# A minibinder against pyridoxamine 5'-phosphate oxidase

The binder covered a mixed surface on pyridoxamine 5'-phosphate oxidase from Actinomycetes, where aromatic and small nonpolar side chains lay beside a stretch of strand and charged loops. All structures and binding changes described here were computed from predicted interfaces, and none was measured.

Target sequence: MRAGGELMVSGSESAGDFVDENRRRLSREESVALLSRPLVGVFSSLSEAGWIHSVPVHFLYVDDEIRVLVGADAVKTRNVARTGQATLCVEVTEGPVRSFVSVSGSVAVRRPPLMEDLVALDQRYSRTDFASGWDDAAFAAAAMLSLRPQRWIA

Starting binder, 93 residues: MSEEEAKRLFQMGARFLAILEMGIGEPGDNERLKGVAEEILEFFEKHANLNNELVKQLVALVEKLINQEEAITEKEAFRVFDLAKQIRDEALQ

This is the structural model for those sequences.
């Protein structure tokens, strides 16, 4: 059964069932809730050379999409423009408890980013006035990657 | 400085931070940051009231960032943006 609640150490294991008493699997509803928190995610895309490119990103979860502000010519932008796919993984540790969600799906590249998404990023990550300082040059250099979830791991 | 000049400065400060947000670790990010720092310094050579304490701090910071060997850090970029924002806020009062 389960540890931490008294009783379960007695018989919960089988092949492939490694119990980490501090790891908590998330339901879909809990996974969505995790994506709504101002966390850092690891954005992974496939490079042309076959390596996985993984970098930390801020992100939005809006309209059932993950949105990531990027440079228009960034490595991650070129990778997803070529492949149409990416993965975002978000991990959190709260006291002794560890949980994560990994979301993969199709990615669209949109240029320029919308001002409302920049404002949403300010609000989500508690930044003051960053969005209002953007000029035409900043918008021209930027893109928004929109990942539509298709596969969930938690 | 005028409100319009302060707004332009703030926009340059926002670009400074935007480069980090969009692609820290991307090839050439430090050179792009130094380029914006040079724009800010040139802006002050043309427009600045150097008796303003916030302007003095921003000019000193930007000169340091242009000349240092180390890559510009996120903390330093936030400091540039924060000073630019305070100068704008002061000009708009």

The binder's first helix lay across target Phe130, Gly133 and Trp134. The following loop reached target Ala74 to Lys76, and the fourth helix met target Thr128 to Phe130. Each round mutated the reference, meaning the best binder so far.

## The first helix and its flanking contacts

Round 1 combined p.Glu21Thr in the first helix with p.Glu26Tyr in the loop, and was predicted to weaken binding greatly. The glutamates had formed salt bridges with target Arg127 and Lys76, respectively. The variant could not be placed reliably, and neither mutation could be blamed alone.

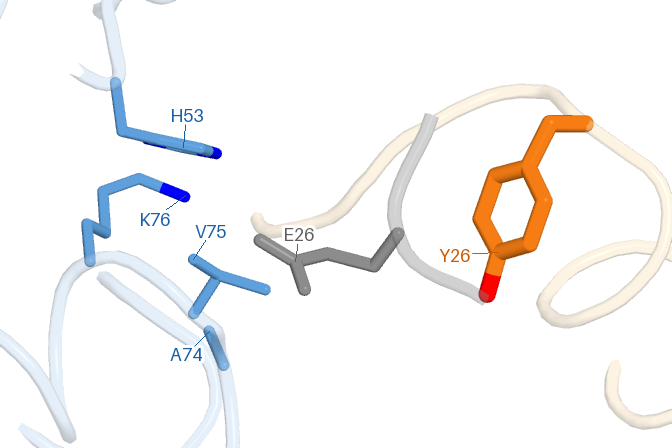
The p.Glu26Tyr site is overlaid on the reference pose, with the old side chain gray, the new one orange, and target His53, Ala74, Val75 and Lys76 blue. Dashes in these pictures mark polar contacts in a single prediction; the description keeps to bonds found in a majority of the models.

In round 2, p.Phe10Arg in the first helix was computed to be strongly unfavorable. The ring had rested against target Asp129 and Gly133. No dependable pose emerged, but a flexible, charged chain may have been a poor substitute for that flat surface.

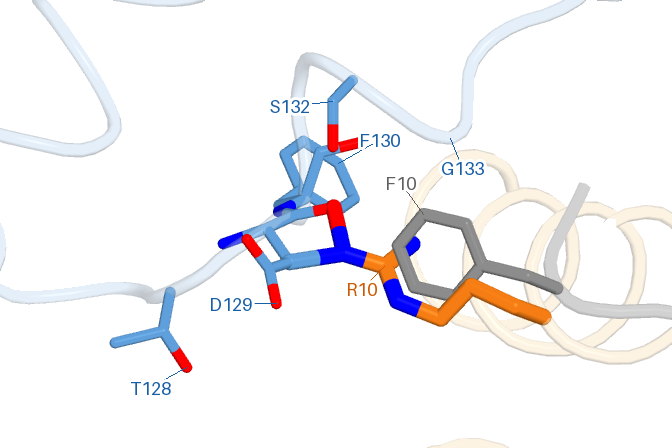
The p.Phe10Arg site appears with target Asp129, Phe130 and Gly133.

The charge reversal p.Glu21Arg was predicted to be deleterious in round 3. Glutamate had hydrogen-bonded to target His58 and paired with target Arg127. Repulsion between arginines was a plausible cause, although the new geometry was uncertain.

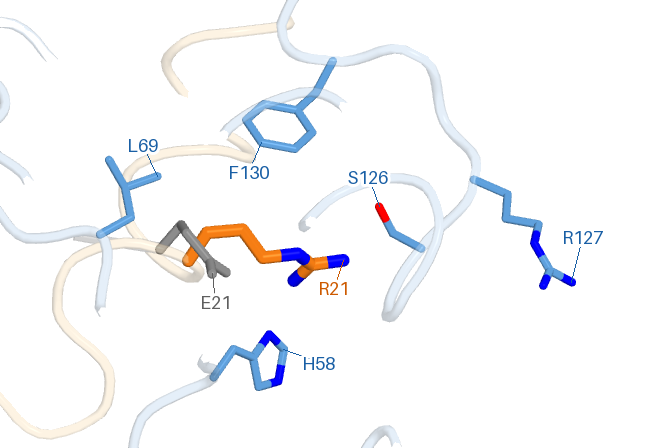
Target His58, Arg127 and Phe130 surround p.Glu21Arg.

Round 4 paired p.Phe10Pro with p.Arg88Leu in the fourth helix, and the predicted effect was strongly negative. Both original side chains had contacted target Asp129, the arginine through a salt bridge. Proline might also have distorted the first helix, but no reliable pose was available and the two effects were inseparable.

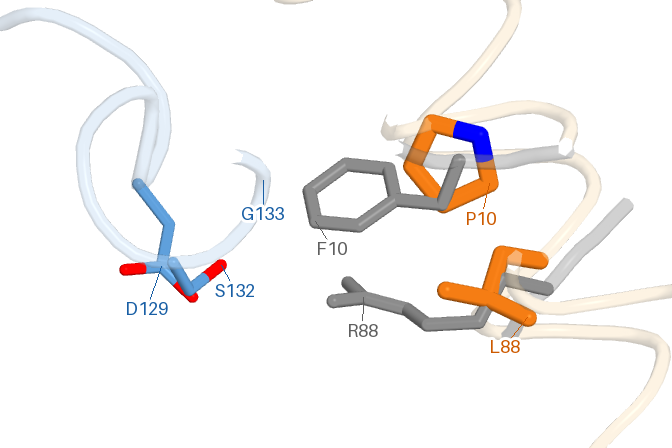
Mutations p.Phe10Pro and p.Arg88Leu appear beside target Asp129, Ser132 and Gly133.

## The alanine patch and the surface around target Gly133

In round 5, p.Ile19Phe in the first helix was predicted to strengthen binding greatly. Isoleucine had made no lasting contact, whereas the ring reached target Ala141, whose small side chain probably left room for it. Binder Ala14, Arg15 and Met22 gained packing against target Phe130, Ala137 and Ala141, respectively, while packing against target His58 and Leu69 was lost. This variant became the reference.

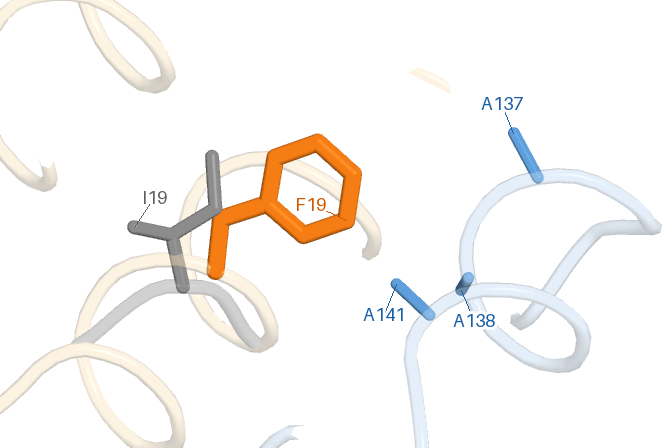
The p.Ile19Phe site is shown with target Ala137, Ala138 and Ala141.

Round 6, p.Gln11Arg in the same helix, was computed to be highly unfavorable. Arginine kept glutamine's contact with target Asp135 and added target Gly133, so the contacts did not explain the result.

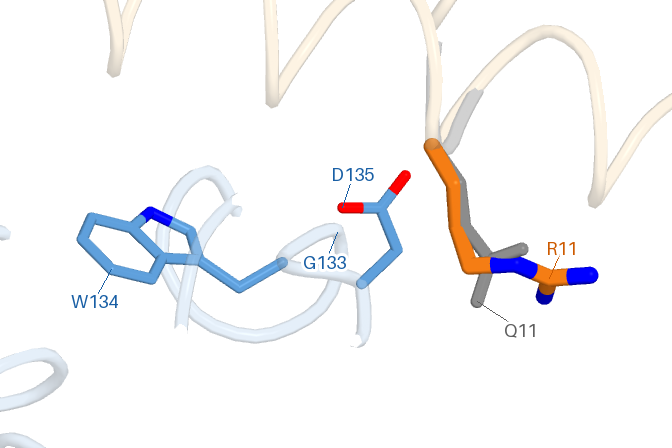
Target Gly133, Trp134 and Asp135 accompany p.Gln11Arg.

For p.Phe10Gln in round 7, the predicted effect was strongly negative. A hydrogen bond to the backbone of target Asp129 replaced the ring's packing, and binder Ala14 lost touch with target Phe130. Neither that bond nor gains elsewhere seemed to compensate for the aromatic surface.

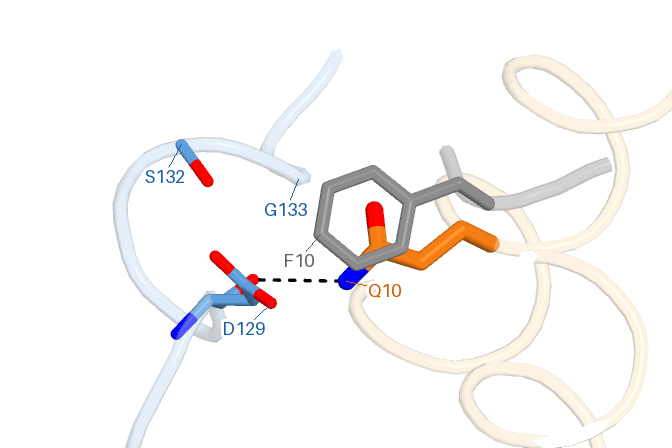
The p.Phe10Gln site lies beside target Asp129, Ser132 and Gly133.

## Along target Arg127 and Asp129

Round 8 placed p.Phe78Asp in the fourth helix and was predicted to be beneficial. Both side chains only grazed target Arg127, so direct contacts offered little explanation, though a carboxylate may have suited the nearby positive charge. The mutation joined binder Phe19 in the reference.

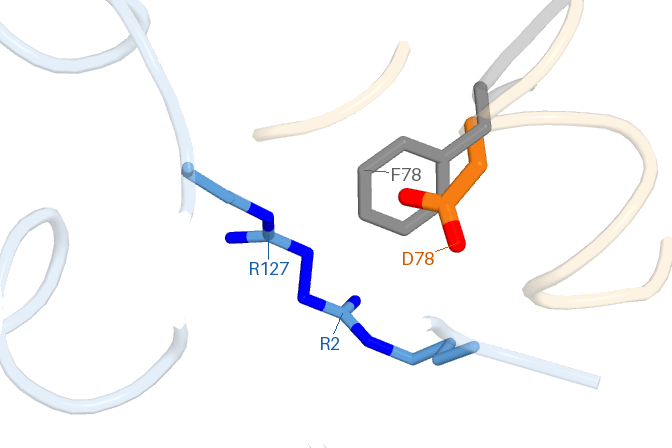
Target Arg2 and Arg127 are drawn with p.Phe78Asp.

In round 9, p.Phe10Val was predicted to weaken binding. Valine kept no steady hold on the target, although binder Lys85 gained a hydrogen bond to target Thr128. Hydrophobicity without the ring's reach was apparently insufficient.

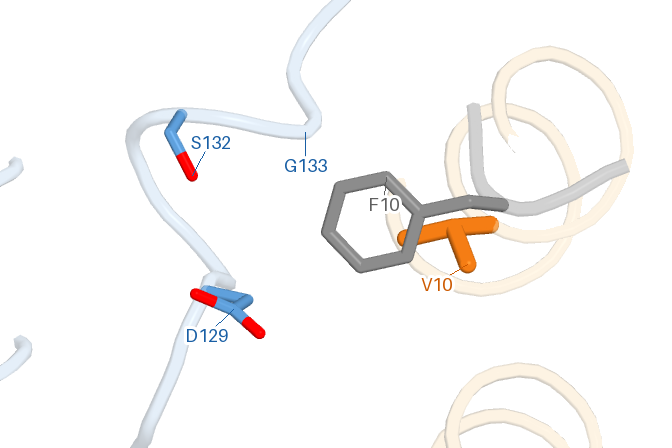
The p.Phe10Val site appears with target Asp129, Ser132 and Gly133.

## The binder loop and the nonpolar center

Shortening the loop's acidic side chain by p.Glu26Asp was predicted to be neutral in round 10, and the reference stood. Aspartate preserved the packing against target Ala74 and Val75 and the hydrogen bond to the latter's backbone. The salt bridge to target Lys76 disappeared, suggesting that it was dispensable or offset by new contact between binder Ile24 and target Val55.

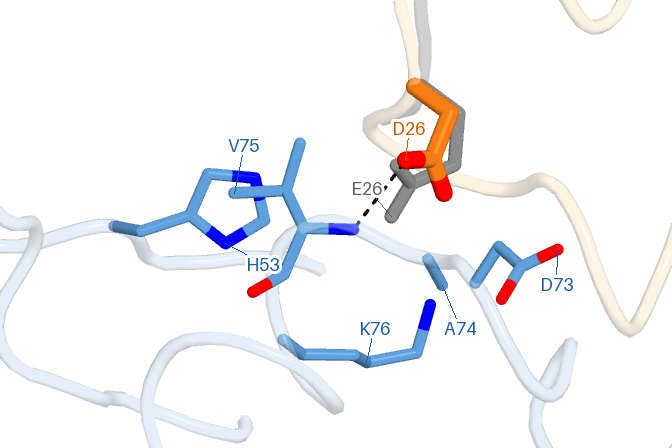
Target Ala74, Val75 and Lys76 flank p.Glu26Asp.

Round 11, p.Leu17Asp in the first helix, was predicted to be severely deleterious. Leucine had lain against target Arg127 and Phe130, and aspartate retained only the latter. Shielding a charge from water beside that ring was probably costly.

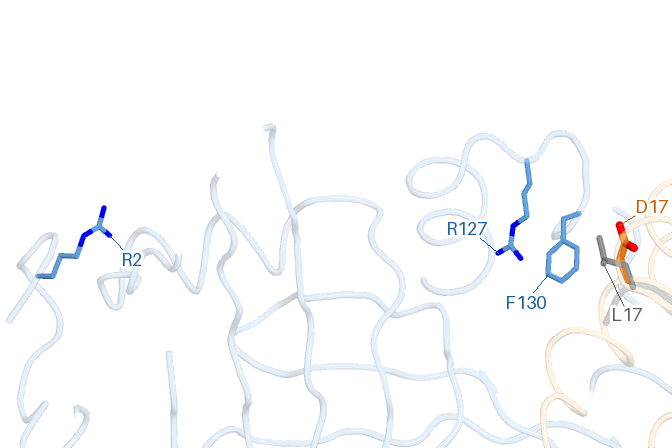
The p.Leu17Asp site is drawn with target Arg2, Arg127 and Phe130.

Round 12 joined p.Met22Val in the first helix to p.Gly25Asn in the loop, a pair computed to be strongly unfavorable. Valine kept much of methionine's packing and added target Leu69 and Trp134, but lost target Ala141. Glycine had brushed target His53 and Val55, while asparagine made no steady contact, and the loop lost packing against target Pro56 and Ala74. A change in loop shape was possible, but either mutation could have been responsible.

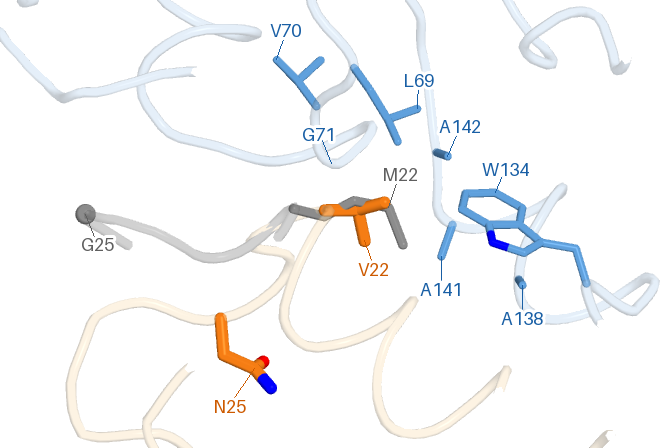
The p.Met22Val and p.Gly25Asn variant is shown near target Val70, Gly71, Trp134 and Ala141.

In round 13, p.Ala14Glu in the first helix and p.Arg88His together had a large negative predicted effect. Alanine had fitted against target Phe130 and Gly133, and arginine had paired with target Asp129. Crowding at binder position 14 was one possible cause, but the mutations were not separated and the pose was unreliable.

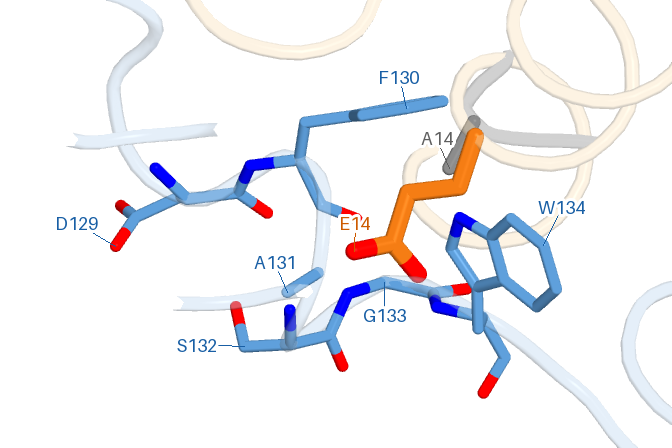
The p.Ala14Glu site is overlaid on the reference pose near target Phe130, Gly133 and Trp134.

Round 14, p.Glu26Leu, was predicted to weaken binding. Leucine merely skimmed target Val55, giving up glutamate's contacts with target Ala74, Val75 and Lys76, and binder Ile24 left target Pro56. Set beside the tolerated aspartate, this suggested a need for a side chain able to accept the backbone hydrogen bond.

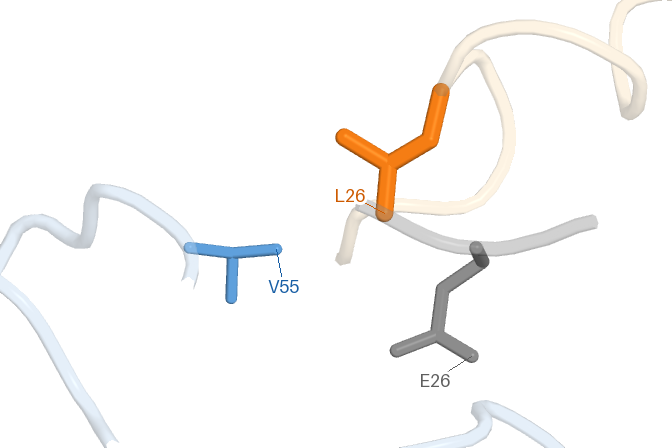
The p.Glu26Leu site appears near target Val55, with the reference binder overlaid on the new pose.

## The fourth helix and the surroundings of target Phe130

The fourth-helix mutation p.Lys75Thr left predicted binding essentially unchanged in round 15 and was not retained. Neither side chain engaged the target consistently.

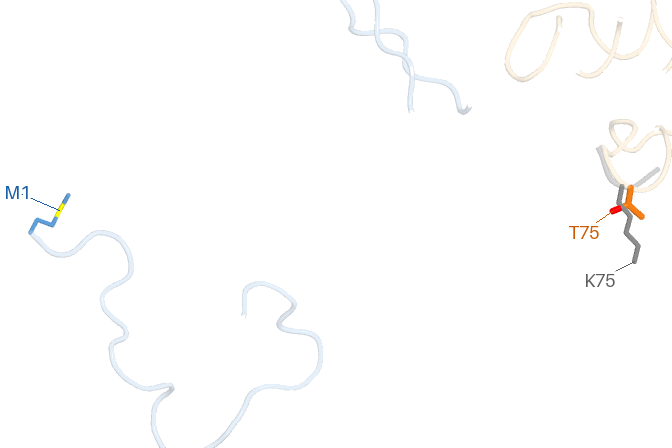
Target Met1 is shown with p.Lys75Thr.

In round 16, p.Ala14Tyr was computed to be highly unfavorable. No trustworthy pose resulted, but the space that held a methyl group against target Phe130 and Gly133 probably could not admit a ring.

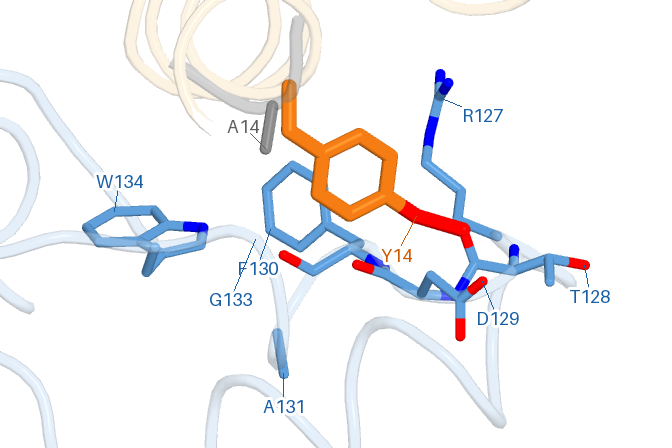
Target Asp129, Phe130, Gly133 and Trp134 surround p.Ala14Tyr.

Round 17 combined p.Glu21Leu with p.Phe44Ala in the second helix and was predicted to strengthen binding. Leucine exchanged the salt bridge with target Arg127 for packing against target Phe130, while binder position 44 had no steady target contact before or after. The added nonpolar contact was a plausible cause, although neither mutation was tested alone. Both entered the reference.

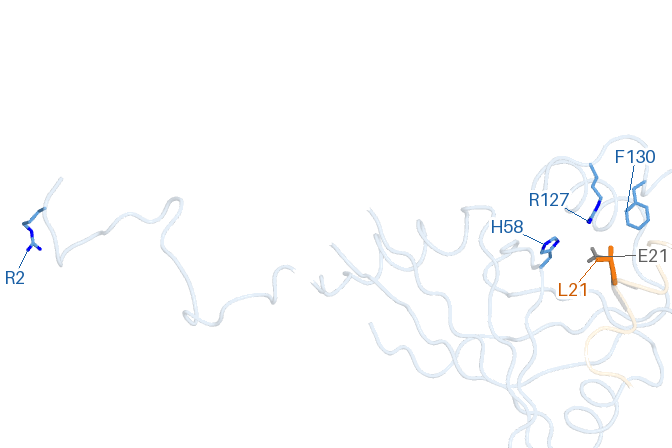
The p.Glu21Leu site appears with target His58, Arg127 and Phe130.

The predicted effect of p.Arg88Lys in round 18 was neutral, leaving the reference in place. The salt bridge to target Asp129 vanished, while binder Lys85 traded a hydrogen bond to the backbone of target Thr128 for packing against target Thr128 and Asp129. The bridge thus seemed replaceable.

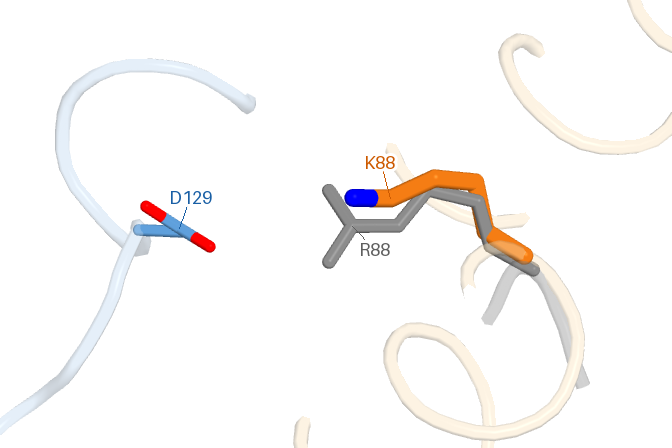
Target Asp129 is drawn beside p.Arg88Lys.

## The interface as a whole

The best design came from round 17 and carried p.Ile19Phe, p.Glu21Leu, p.Phe44Ala and p.Phe78Asp. It was predicted to bind far more strongly than the starting binder. In its confidently modelled interface, binder Glu74 and Asp78 both formed salt bridges with target Arg127.

Final binder: MSEEEAKRLFQMGARFLAFLLMGIGEPGDNERLKGVAEEILEFAEKHANLNNELVKQLVALVEKLINQEEAITEKEADRVFDLAKQIRDEALQ

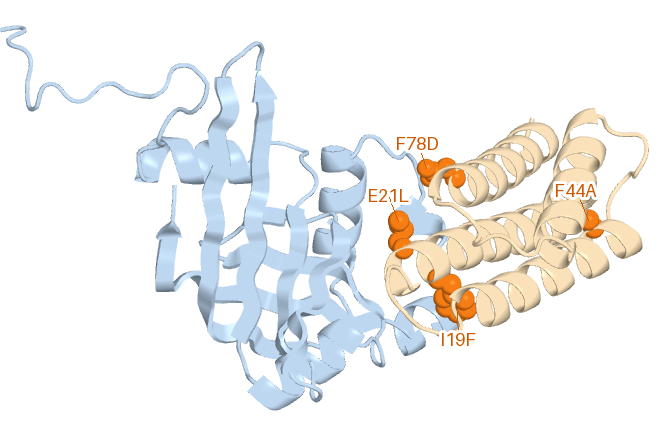
The whole final complex shows the target in pale blue and the binder in pale orange, with side chains that differ from the start as orange spheres.

The predictions favored a largely nonpolar face on the binder's first helix: phenylalanine at 10 against target Asp129 and Gly133, phenylalanine at 19 against target Ala141, and a small alanine at 14 and leucine at 17 against target Phe130. Binder Leu21, Met22 and Gly25 also belonged to the favored design, though their support came only from paired mutations. At the rim, the predictions preferred a carboxylate at binder position 26 for the backbone of target Val75, and aspartate over phenylalanine at binder position 78 near target Arg127.

Binder positions 75 and 88 tolerated threonine and lysine, respectively. The changes to avoid in the binder, as computed, were loss of the ring at 10, bulk at 14, an acid at 17, leucine at 26, and arginine at 11 or 21.